# Substitutions in a minibinder against ribosomal protein bS6

The target was small ribosomal subunit protein bS6 from Buchnera aphidicola subsp. Baizongia pistaciae.

Target sequence: MRHYEIILLIHPDCSEKLPIMIEKFKKLVIGYKGRIHRLEDWGRRQLAYSINKLHKAHYFLMNIEVPSNCIQDLSNTFRYDDLVIRNIIMHVKKSVTEISPMLKSKEDKLDKKDRVVVS

Starting binder sequence: SEELEKKFEKFLEKELDKYVFESEELKKELLKTHKEIFKELKKFKEENPSEEEFYKYMNKVFEKYKKDKKKGNYYEIFGIIFYATIILMFLLNQ

Here is the predicted structure of the unmutated complex.
């Protein structure tokens, strides 16, 4: 059992299919008796450079704990899914459960309610 | 300015510490590359470009650091994609 961090870049126009795709990936992890420690939907974001003529992608983050053969099956599943335009799988020392910087608001110093008052 | 570069460097080191690298040399190379990219993007941002102009420049900078796929290192590809998102957070969403 090892900890992995996975970032998926998914076709930006296919957000409605994400729940089905994510359930497929979760079932594969569970089938190997793995654990899912963090799931984050980062939404559609600009790419640093175009991929397949796309300038945006839907970003999705997973932190999982699985055996190495599970990672091989996940990698193949990502490669053969037409909606996954990139996948990044990294071995990590320990799964992160804390909310990532991509979801944290820079507005912690500016409460949403107080924003109008400050300006 | 130089305070923002130091904040980015600390953030980058903290993020890379999460990962298991095959060598410390690879980790150091990733750090160096992303620090160089950050400096170039920050310098251009100081010229007050439009959002479209900034994204075009960013694409140009990342293409400079892109390796041919035969020598492509997945750590470099991961670093470029992941840090493109992080750099946008620091430069655009302050």

All structures and binding effects described here were computed rather than measured.

1. Candidate: D17Y+L88T+M89F+Q94N; predicted effect: lower affinity. In the parent, meaning the best design so far, D17 had made a backbone hydrogen bond to target K93, and M89 had rested against target P101 and M102. Binder L88 and Q94 had lacked steady contacts. The candidate could not be placed reliably on the target, and no single substitution could be blamed. The starting design remained the parent.

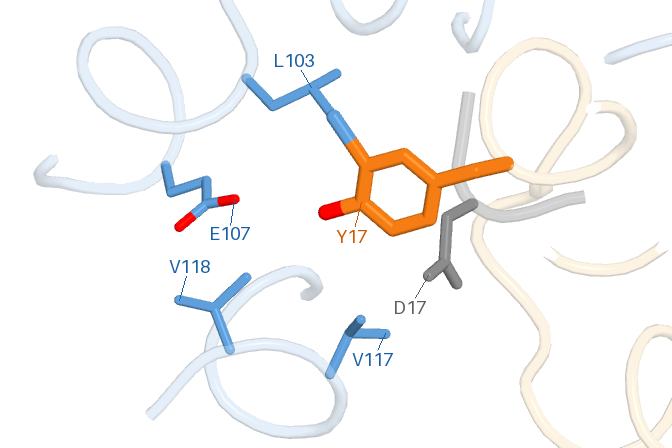
D17Y, with the old binder overlaid on the new pose, showing the old side chain in gray, the new in orange, and target L103, E107, V117 and V118 in blue. Throughout, dashed lines are the polar contacts of just the one model drawn; a bond that most other predictions lack is treated as absent in the text.

2. The I86L variant probably bound less tightly than the parent, according to the prediction. Binder I86, in helix 4, had no consistent target contact, and the variant's placement was uncertain, so contacts did not explain the result. The parent was kept.

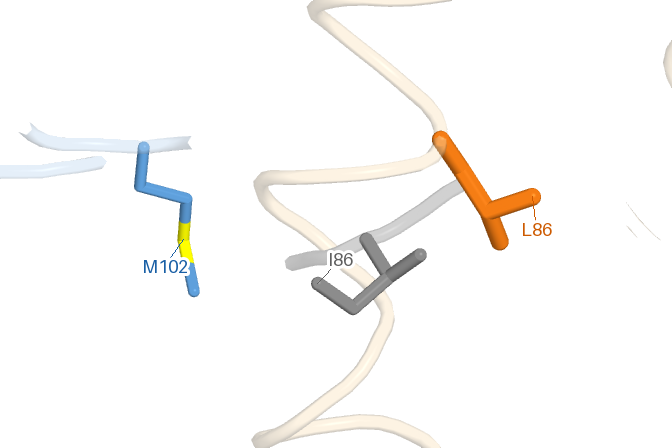
I86L beside target M102.

3. With L88N in the binder, predicted affinity rose. The helix 4 leucine had no steady partner, and asparagine only grazed target S105. The binder shifted, however, bringing its I80 against target L9 and I88 and its A84 against target M102, while its F11 left target P101. The gain may have come from this repositioning. This candidate became the parent.

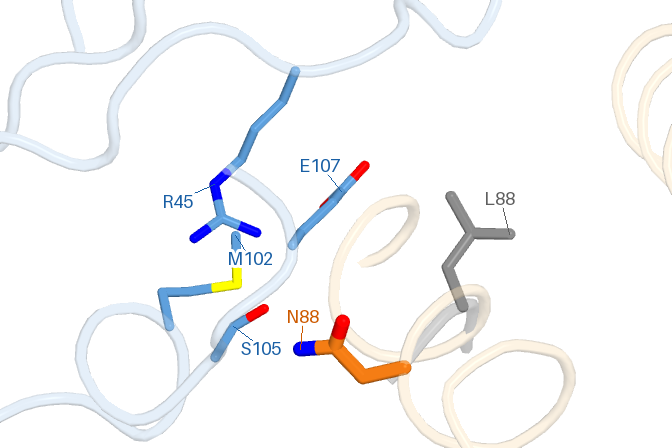
L88N near target R45, M102, S105 and E107, with the old binder overlaid on the new pose.

4. Candidate: N59Y; predicted effect: little change in affinity. In helix 3, asparagine had lain against target A48. Tyrosine spread across target L47, A48 and Y49 and hydrogen-bonded to Q46 and the L47 backbone. The extra contacts brought no clear benefit, and the substitution was dropped.

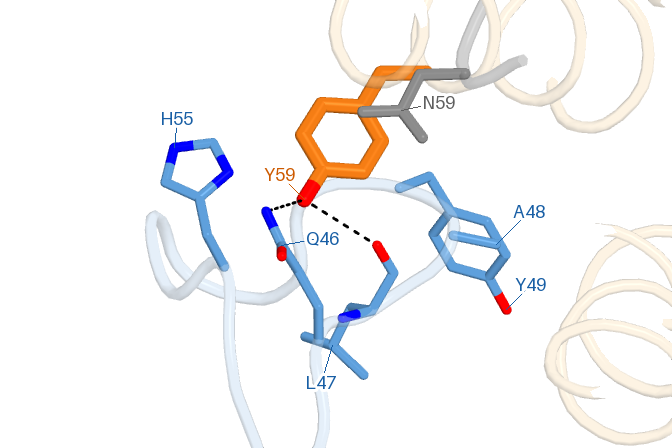
N59Y with target Q46, L47, A48, Y49 and H55.

5. The V20E complex was predicted to be slightly tighter than the parent's. This loop valine had touched target H91, V92 and K93. Glutamate kept the packing and backbone-to-backbone hydrogen bond with H91 and added a salt bridge to target R2, a plausible source of the gain. Binder F11 also regained target P101, while binder K18 lost target V96. V20E was carried forward.

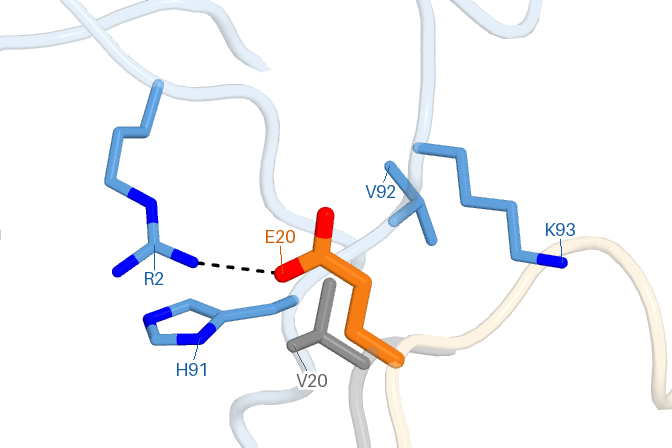
V20E with target R2, H91, V92 and K93.

6. When the binder carried Y19R, its computed affinity fell sharply. The loop tyrosine had hydrogen-bonded to target E5 and nestled against E5, M90 and V92. With arginine, no reliable binding arrangement emerged. Although arginine can pair with glutamate, it probably could not replace an aromatic ring against the nonpolar methionine and valine. Tyrosine stayed.

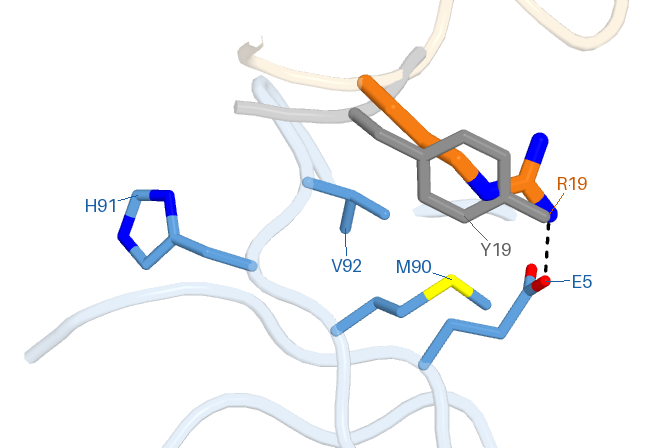
Y19R with target E5, M90, H91 and V92.

7. Candidate: A84Y; predicted effect: lower affinity. The helix 4 alanine had touched target M102. Tyrosine kept that contact, reached target R45 and hydrogen-bonded to the target's Q46 backbone. Binder E51 gained salt bridges to target K109 and K112, but binder K18 lost its bridge to target E5, and binder Y55 and I80 left target Q46 and Y49, respectively. The bulky ring may have disturbed the wider fit, and it was not kept.

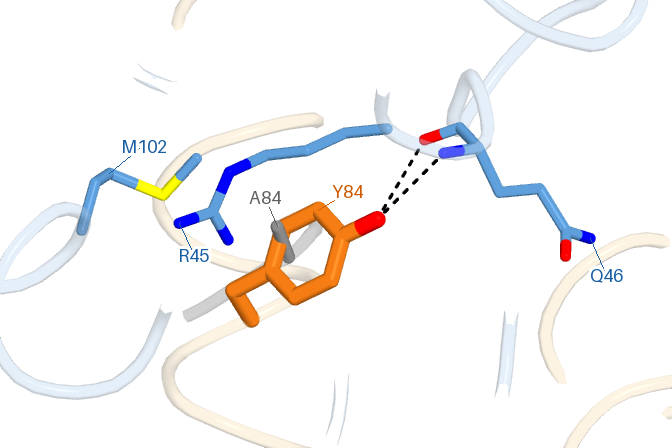
A84Y with target R45, Q46 and M102.

8. The M58Q+N59E+E76K+I86L variant was modelled as binding slightly more tightly than the parent. Binder Q58 brushed target L47 and A48, where methionine had no steady contact. Position 59 exchanged packing against target A48 for Y49 and a hydrogen bond to the target's S50 backbone. Binder E76 had hydrogen-bonded to target Y49 and formed a salt bridge with target R86, whereas lysine only skimmed Y49. Binder position 86 still lacked a partner. No substitution could be credited alone, and all four entered the parent, including I86L, which had looked unfavorable by itself.

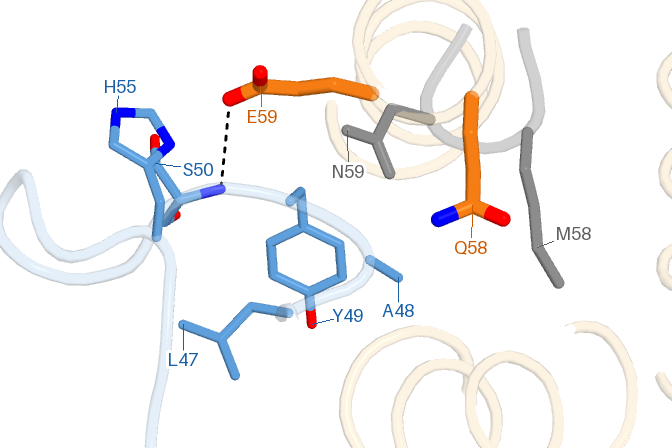
N59E and M58Q with target L47, A48, Y49, S50 and H55.

9. With K76R, expected affinity held steady. Lysine had made glancing contact with target Y49, while arginine lay near the similarly charged target R86. The binder shifted, gaining contacts from its E20 to target H91 and its I77 to target M90, but its F62 left target A48. Gains and losses may have cancelled, and lysine was retained.

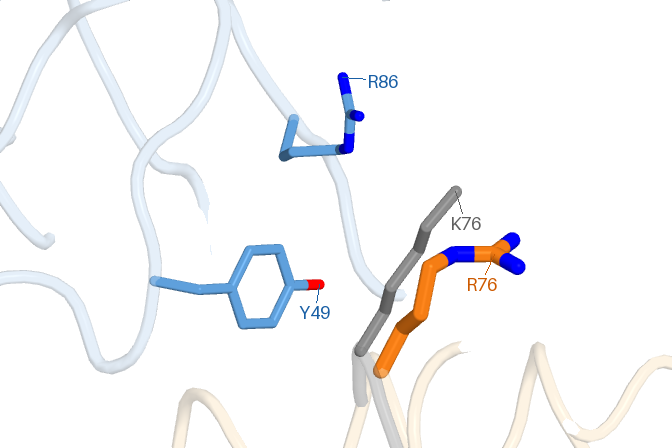
K76R with target Y49 and R86.

10. Candidate: Y83F; predicted effect: essentially neutral. Neither ring made steady contact with the target, which suggested that the hydroxyl mattered little for binding. The pose moved, with binder E59 trading its hydrogen bond to the target's S50 backbone for one to target H55. The parent was unchanged.

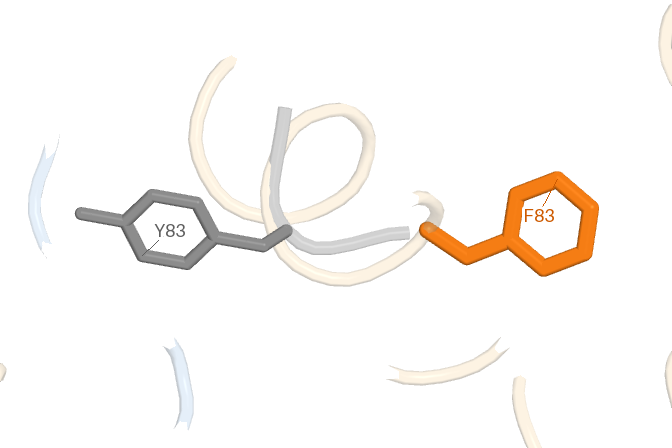
Y83F, with the old binder overlaid on the new pose and no target residue close enough to draw.

11. The T85P complex was predicted to be tighter than the parent's. Threonine had scarcely reached target M102, whereas proline sat against both M102 and target Y59. As the binder shifted, its I81 backbone hydrogen-bonded to target Y59 and its E63 met target Y49. Proline lacks a backbone NH and often destabilizes helices, but here it may have freed the I81 carbonyl, one turn earlier, to accept the target's hydroxyl. T85P was carried forward.

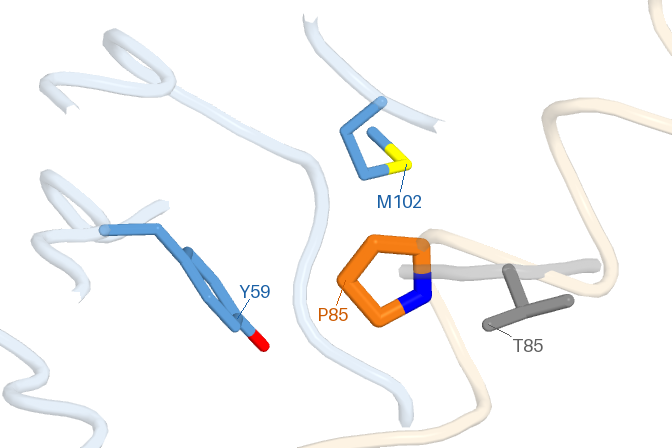
T85P with target Y59 and M102, the old binder overlaid on the new pose.

12. When the binder carried Y55N+K66E+F82L+M89L, predicted affinity fell. Position 55 still touched target Q46, position 66 added a hydrogen bond to its packing against target Y49, and position 82 reached target M90 as well as I7. However, L89 kept only target S105, losing methionine's contacts with P101 and M102, and binder I81 lost its hydrogen bond to target Y59. These losses may have outweighed the gains, though no substitution was isolated. The set was discarded.

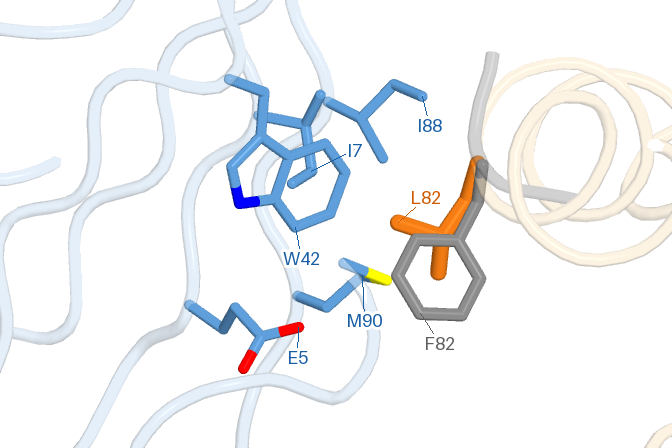
F82L with target E5, I7, W42, I88 and M90.

13. Candidate: F82V; predicted effect: about the same affinity. Phenylalanine had pressed against target I7, which the smaller valine hardly reached. Binder I81 lost contacts with target Y59 and R86, while new packing, including binder Y74 against target M90, may have compensated. The parent kept phenylalanine.

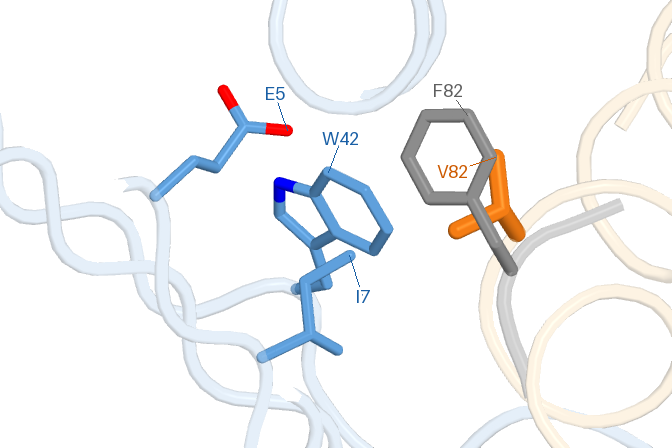
F82V with target E5, I7 and W42.

14. The I80S variant was computed to bind slightly more tightly than the parent. Isoleucine had simply leaned on target Y49. Serine preserved that contact and added a hydrogen bond to it, plus a backbone hydrogen bond to target Y59. Binder F78 also gained target I88. A small polar residue seemed to suit these tyrosines, whose rings carry hydrogen-bonding hydroxyls. This candidate became the parent.

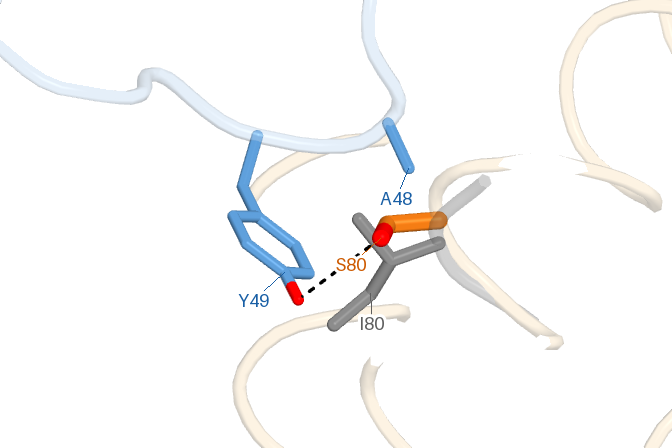
I80S with target A48 and Y49.

15. With M89N, modelled affinity stayed about level. Methionine had spanned target P101, M102 and S105. The shorter asparagine touched M102 and hydrogen-bonded to S105, perhaps offsetting the lost packing. Elsewhere, binder E59 switched its hydrogen bonding from target S50 to H55. Methionine was retained.

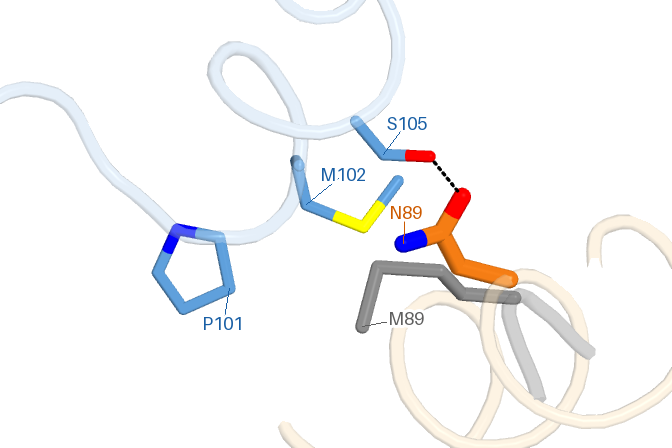
M89N with target P101, M102 and S105.

16. Candidate: E15Q+L26T+N73D+N88R; predicted effect: no clear change in affinity. Position 15 loosened its contact with target P101, while positions 26 and 73 had no steady partners before or after. Binder N88 had grazed target Q46, whereas arginine lay near the positive target R45. Binder S80 lost its hydrogen bond to target Y49, and binder Y55 gained one to target D111. The individual effects could not be separated, and the parent stood.

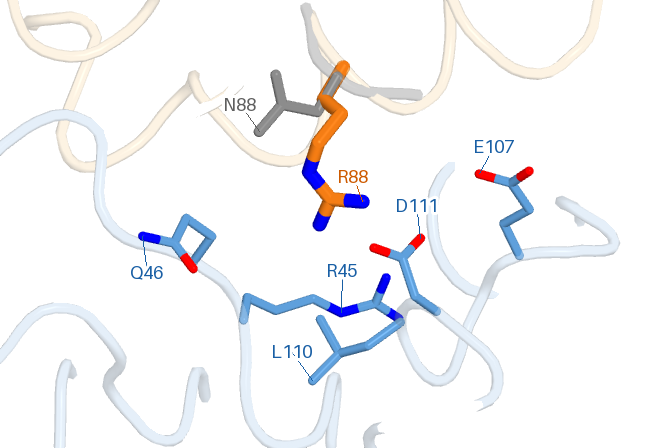
N88R with target R45, Q46, E107, L110 and D111.

The best design overall was candidate 14, which carried V20E+M58Q+N59E+E76K+I80S+T85P+I86L+L88N. It was predicted to bind far better than the starting design, with moderate confidence in the modelled interface.

Final binder sequence: SEELEKKFEKFLEKELDKYEFESEELKKELLKTHKEIFKELKKFKEENPSEEEFYKYQEKVFEKYKKDKKKGNYYKIFGSIFYAPLINMFLLNQ

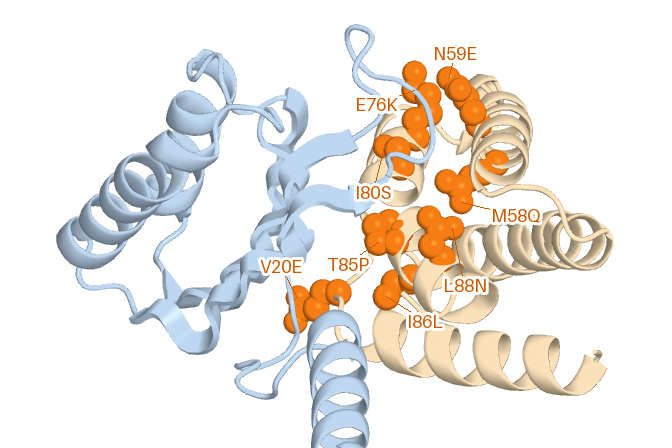
The final complex, with the target in pale blue, the binder in pale orange and side chains that differ from the start as orange spheres.

At the binder's first helix and loop, the predictions favored tyrosine over arginine at 19, against target E5, M90 and V92, and mildly favored glutamate at 20, opposite target R2. Binder K18 supplied a salt bridge to target E5, and backbone hydrogen bonds tied this segment to target H91 and K93.

In helix 4, they favored a small polar residue at 80, alanine over bulky tyrosine at 84, proline at 85 and asparagine over leucine at 88. Nonpolar binder I77, F78 and I81 covered the target strand around I88, while helix 3 residues E59, F62, E63 and K66 gathered around target Y49. Binder positions 76, 82, 83 and 89 tolerated the single substitutions tested. The predictions argued against replacing the ring at 19 with a positive charge, crowding position 84, or assuming that extra contacts alone meant tighter binding.